# Mutational analysis of a minibinder against a Kineococcus UspA protein

The target was a nucleotide-binding universal stress protein of the UspA family, from Kineococcus.

Target sequence: MTVVVAYAPTPEGEAALEAGVEEAQRRGEDLFVLNAPAGAALAEKTYASPDQLEQVRRRLAGTAVRAQVVQRAGQGDTADVVVDALHELNASAVVVGHRRRTPVGKFLMGSAAQRIILDAPCPVISVKPALRG

Starting binder sequence: GPYYPPGANILYVDPELRKAGDLINAVEDEDTDELYLLVRKNGKLKAYSYDSVESFDSADELLDFVKSKDVPKERYDEVKKALQ

All structures and binding effects described here were predicted from computer models of the interface rather than measured.

## I10R and V13F

The first mutant carried I10R and V13F in the binder's first strand. I10 had rested against target V127, while V13 touched target I117 and shared a backbone hydrogen bond with V124. With these mutations, the design ended up a stronger predicted binder and became the template for further mutation.

R10 kept the contact and formed a salt bridge with target E22, despite the like charge of target R26 nearby. F13 added packing against target V124. Both charge pairing and greater hydrophobic burial may have helped.

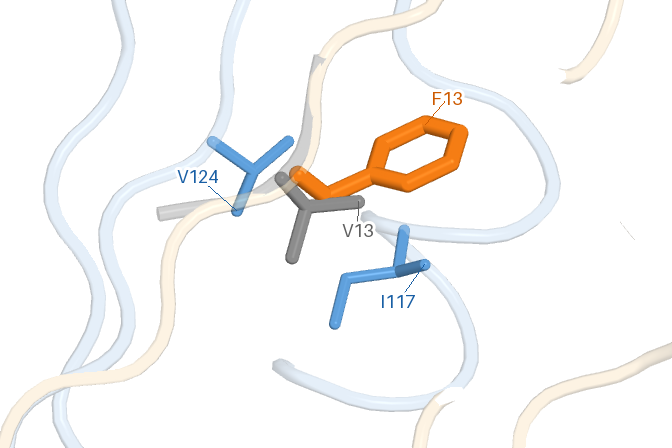
The binder's V13F mutation beside target I117 and V124, with the old side chain gray, the new one orange and target residues blue. Here and below, any dashes link polar atoms that lie close in one sampled model; the text goes by what most predictions agree on, which may be fewer bonds.

## L23V and Y50F

In the binder's loops, L23 had grazed target L118, and Y50 had lain against target H98 and S126–K128, hydrogen-bonding to S126. L23V with Y50F greatly weakened predicted binding, and the template was kept.

The shorter V23 made no stable contact, and F50, lacking a hydroxyl, lost the hydrogen bond and the contact with target V127. Either loss could have been responsible.

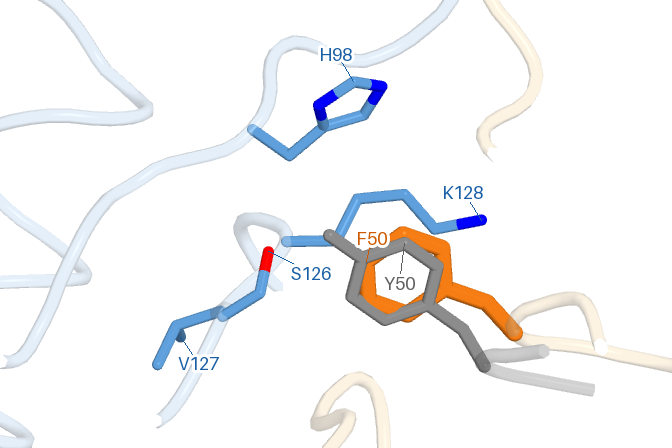
Y50F with target H98, S126, V127 and K128.

## E28Y and K41E

E28, in the binder's second strand, had hydrogen-bonded to target H98 and S111, whereas K41 made no lasting contact. With E28Y and K41E in place, predicted binding was stronger than for the template, and both were carried forward.

Y28 lay against target H98, G110 and S111, suggesting that a broad ring suited this surface better than a carboxylate. E41 stayed clear of the target, although an indirect contribution could not be excluded.

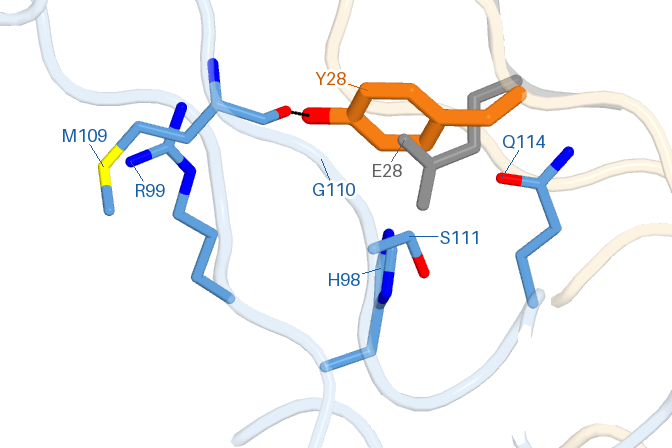
E28Y with target H98, G110, S111 and neighboring residues.

## F13V and Y28E

F13V and Y28E restored the starting residues where binder F13 had touched target I117 and V124, and Y28 had covered target H98, G110 and S111. According to the prediction, this mutant bound worse than the template, which was retained.

V13 lost the side-chain contact with target V124, and E28 engaged only target H98. Since binder R10 and E41 were still present, at least one of the two rings evidently mattered.

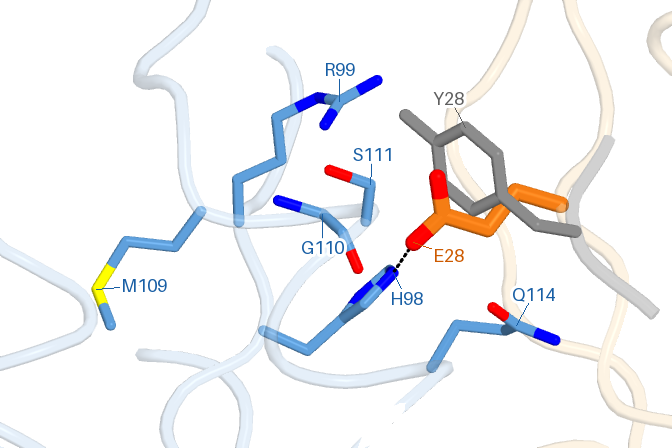
Y28E with target H98, G110, S111 and neighboring residues.

## A26Y and D31E

Binder A26 had touched target L118, and the backbones of A26 and D31 had hydrogen-bonded to target Q114 and R101, respectively. Modeling suggested that, upon A26Y and D31E, the binder lost much of its affinity. Neither was kept.

Y26 reached target Q114, I117 and L118, while E31 lost contact. Binder R18 also lost its bonds to the backbone of target I117 and L118, so the bulky tyrosine may have displaced its neighbors from that helix.

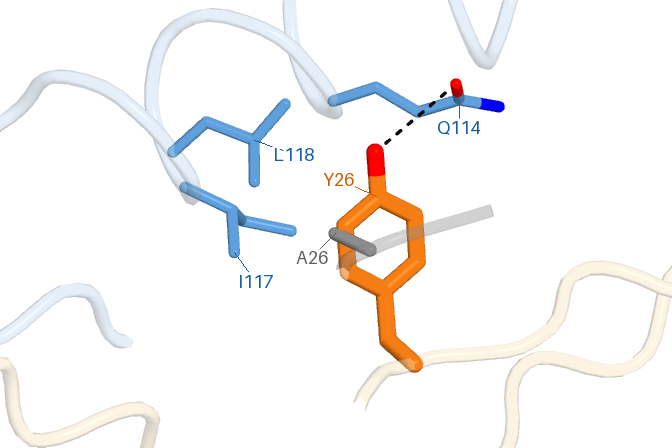
A26Y with target Q114, I117 and L118.

## R10Y, R18M and Y28L

Binder R10 had paired with target E22, R18 had hydrogen-bonded to the backbone of target I117, L118 and A120, and Y28 had covered the surface around target H98. The predicted effect of R10Y, R18M and Y28L together was unfavorable, and the template stood.

Y10 touched only target V127, M18 disengaged and L28 barely reached the target. Methionine cannot supply arginine's hydrogen bonds, but the cost could not be divided among these losses.

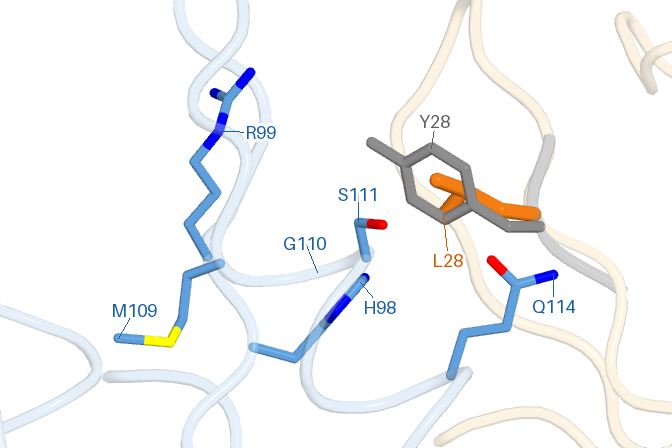
Y28L with target H98, S111, Q114 and neighboring residues.

## Y28F and D70K

Y28F removed the hydroxyl from the binder ring lying on target H98, G110 and S111, and D70K reversed a charge in a loop without stable target contacts. The design ended up a much weaker predicted binder and was discarded.

F28 touched target H98 and R99 but left G110 and S111, while K70 made no contact. The hydroxyl may have helped seat the ring, though the charge reversal could also have mattered.

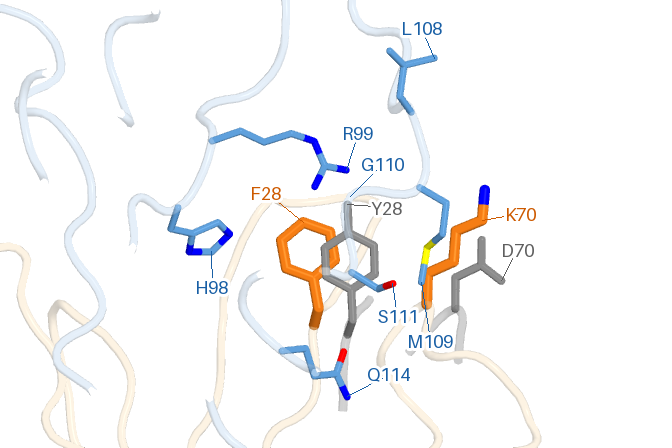
Y28F and D70K, with target residues including H98, R99, G110 and S111.

## R10Q and D33P

Binder R10 had paired with target E22. D33, in the third strand, had formed salt bridges with target R99 and R101 and a backbone hydrogen bond to H98. R10Q with D33P sharply weakened predicted binding, leaving the template unchanged.

Q10 touched target I125 and V127, and P33 rested against target R100 and R101. The loss of charge pairing at both positions was a likely cause, and proline also gave up the backbone bond.

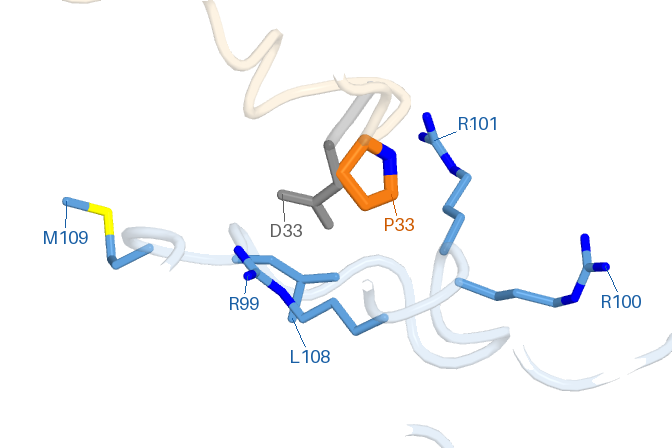
D33P with target R99, R100, R101 and neighboring residues.

## R10F and E30S

R10F again replaced the partner of target E22, while E30S altered a binder loop residue that had only brushed target R101. With both in place, predicted binding was far weaker than for the template, which was kept.

F10 lay against target I125 and V127, and S30 grazed target F107. Hydrophobic contact at position 10 apparently did not make up for the salt bridge.

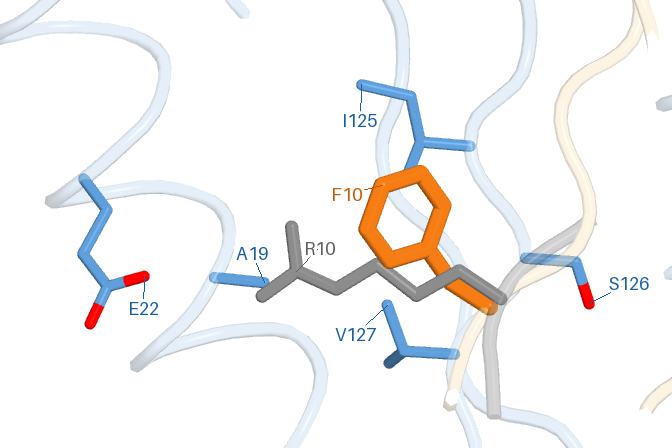
R10F with target E22, I125, V127 and neighboring residues.

## R18K and E30F

R18, in the binder's first helix, had bonded to the backbone of target I117, L118 and A120, and E30 had lain at the edge of the interface. According to the prediction, the R18K/E30F mutant bound far worse than the template, and it was set aside.

K18 bonded only to target L118, and F30 skimmed target F107 and M109. Charge alone seemed insufficient, probably because arginine's branched guanidinium can span carbonyls at a helix end that lysine cannot.

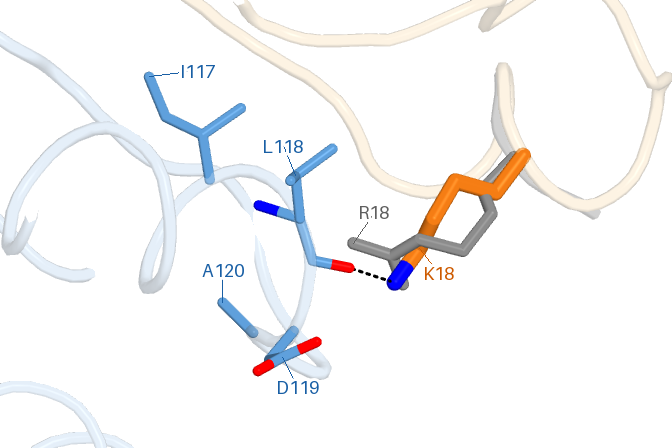
R18K with target I117, L118, D119 and A120.

## R10Q, L11I and Y50F

Binder R10 had paired with target E22, while L11 and Y50 had hydrogen-bonded to target S126 through backbone and side chain, respectively. Modeling suggested that, upon R10Q, L11I and Y50F, the binder lost considerable affinity, so the template remained.

I11 preserved the backbone bond and F50 kept its packing. The missing salt bridge and hydroxyl bond were therefore the likelier causes.

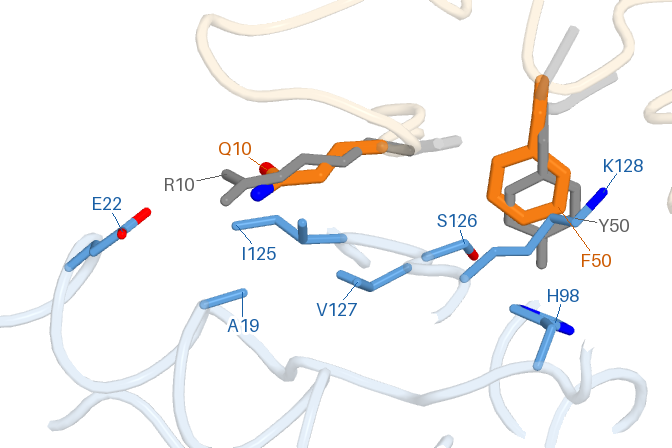
Y50F and R10Q with target residues including E22, H98, S126 and V127.

## F13M and P15K

Binder F13 had touched target I117 and V124, and P15, in the first helix, had nestled against target P121, C122 and P123. The predicted effect of F13M with P15K was strongly unfavorable, and neither was adopted.

M13 kept those contacts and added target I125 and S126, but K15 only grazed target P123. A flexible, charged side chain probably fitted this nonpolar patch less well than the compact proline.

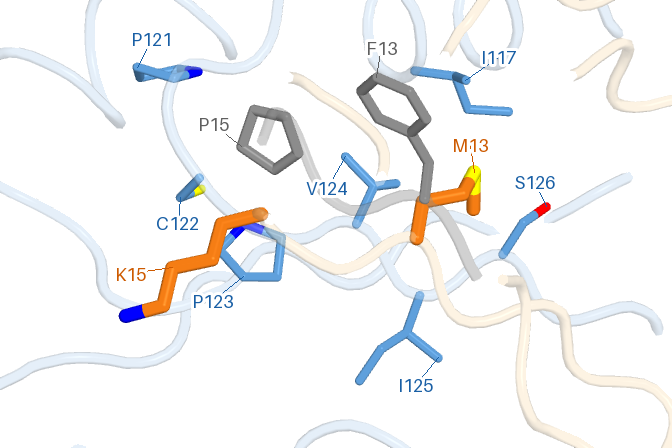
F13M and P15K with target I117 and P121 through S126.

## L11Q, P15I and D33Q

Binder L11 had paired with the backbone of target S126, P15 had covered target P121–P123, and D33 had bridged target R99 and R101. With L11Q, P15I and D33Q, the design ended up a far weaker predicted binder and was dropped.

The model could not place this mutant reliably on the target, so its contacts offered no explanation.

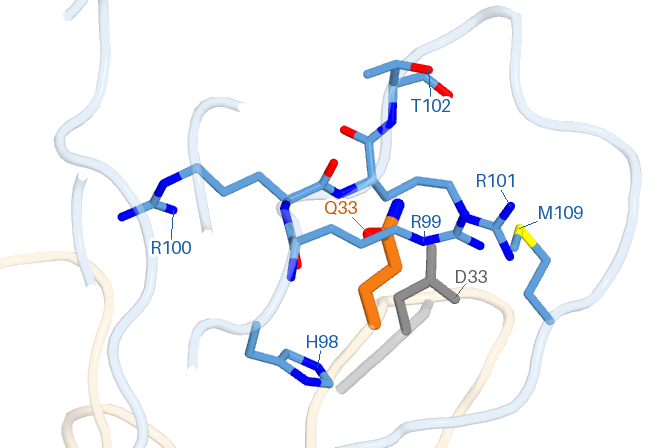
D33Q, laid onto the template's pose, with target H98, R99, R101 and neighboring residues.

## F13H and Y50F

Binder F13 had lain against target I117 and V124, and Y50 had hydrogen-bonded to target S126. F13H with Y50F greatly weakened predicted binding, and the template was retained.

The more polar H13 lost side-chain contact with target V124, and F50 again packed without the hydrogen bond. Every Y50F mutant had fared much worse, which implicated the hydroxyl, although the mutation was never tested alone.

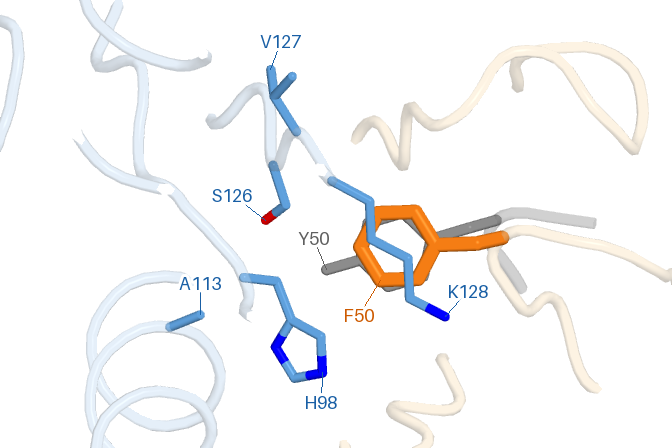
Y50F with target H98, A113, S126, V127 and K128.

## E30H and R75L

Binder E30 had brushed target R101, and R75, in the third helix, had brushed target Q114 and L118. With E30H and R75L in place, predicted binding was far weaker than for the template, which was kept.

Both new residues remained peripheral, and binder F13 lost its packing against target V124. These small changes did not explain so large a decline.

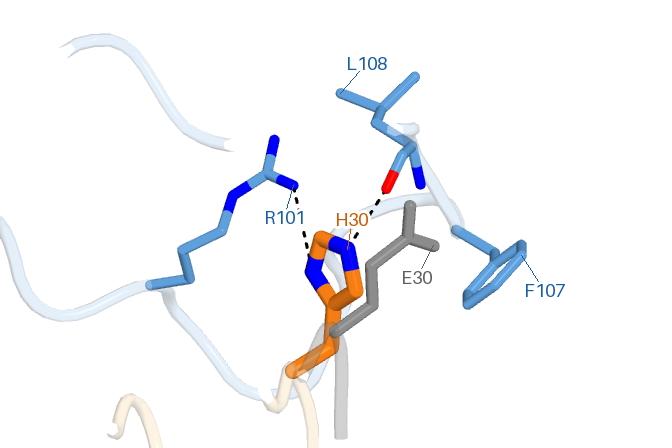
E30H with target R101, F107 and L108.

## L23F, D31W and T32L

In the binder's loops, L23 had grazed target L118, D31 had made a backbone hydrogen bond to target R101, and T32 had barely reached R101. According to the prediction, the L23F/D31W/T32L mutant bound better than the template, which it replaced.

F23 settled against target L118, while W31 and L32 only skimmed target R101. Binder Y28 also gained a hydrogen bond to target R99. Fuller coverage of the leucine was a plausible cause, consistent with the poor showing of the L23V mutant, but was not isolated.

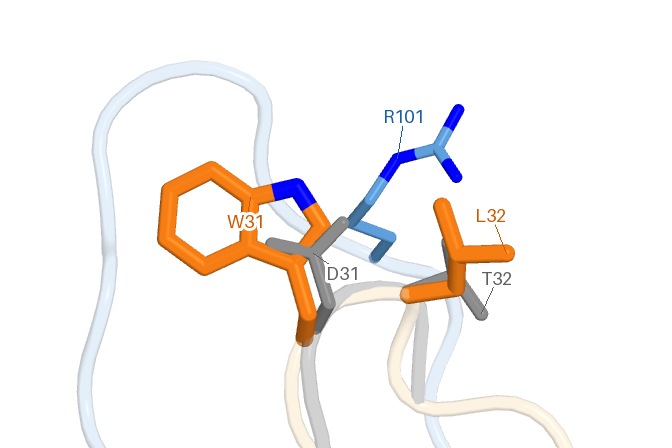
D31W and T32L beside target R101.

## R10K, L32F and L35K

Binder R10 had engaged target E22 and V127, L32 had skimmed target R101, and L35, in the third strand, had rested against target A113 and Q114. Modeling suggested that, upon R10K, L32F and L35K, the binder lost much of its affinity. The template was retained.

K10 kept the salt bridge but lost target V127, and F32 disengaged. K35 shifted to target H98, I117 and S126, hydrogen-bonding to the last. Burying a charge there may have been costly, as may the lost packing at position 10.

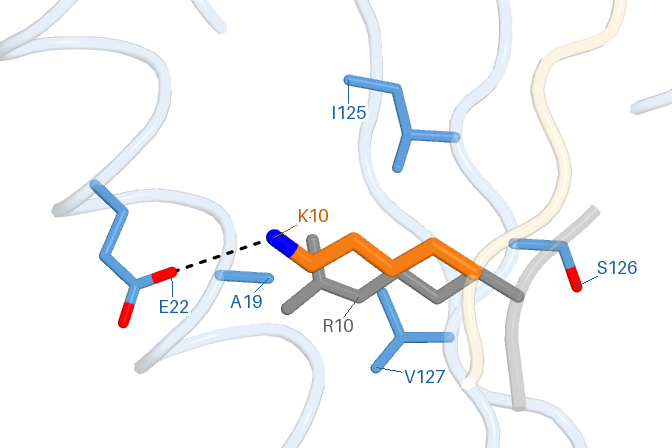
R10K with target E22, V127 and neighboring residues.

## The final design and the target's preferences

The best design combined I10R, V13F, L23F, E28Y, D31W, T32L and K41E. Its modeled interface was confident, and its predicted binding was far better than that of the starting design.

Final binder sequence: GPYYPPGANRLYFDPELRKAGDFINAVYDEWLDELYLLVRENGKLKAYSYDSVESFDSADELLDFVKSKDVPKERYDEVKKALQ

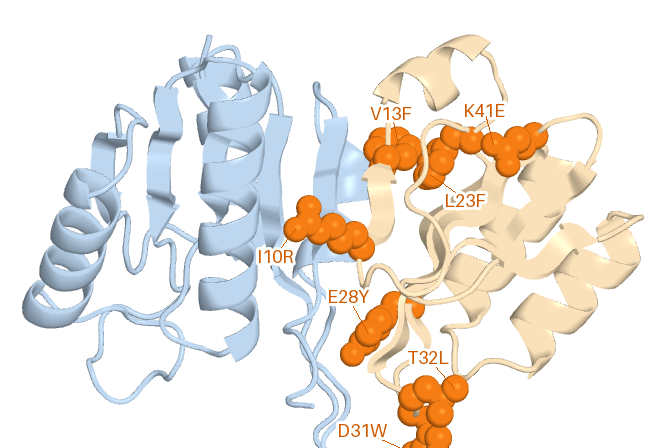
The final complex, with the target pale blue, the binder pale orange and side chains that differ from the start as orange spheres.

Because mutations were always combined, preferences at single positions remained inferences. The predictions favored a binder whose N9, L11 and F13 paired with the backbone of target K128, S126 and V124. Nonpolar side chains suited the adjoining surface: phenylalanine at 13 for target I117 and V124, proline at 15 for P121–P123, phenylalanine at 23 for L118, and leucine at 35 for A113 and Q114.

The favored polar anchors were arginine at 10 for target E22, arginine at 18 for the backbone at I117 and A120, and aspartate at 33 for the basic R99–R101 loop. Tyrosine was preferred at 28 and 50, offering rings to target H98 and hydrogen bonds to R99 and S126, respectively.

The predictions argued against removing those charges or hydroxyls, exchanging either arginine for lysine, placing lysine at 15 or 35, or adding bulk at 26. Every mutant that replaced binder E30 also fared much worse, for reasons the contacts left unclear.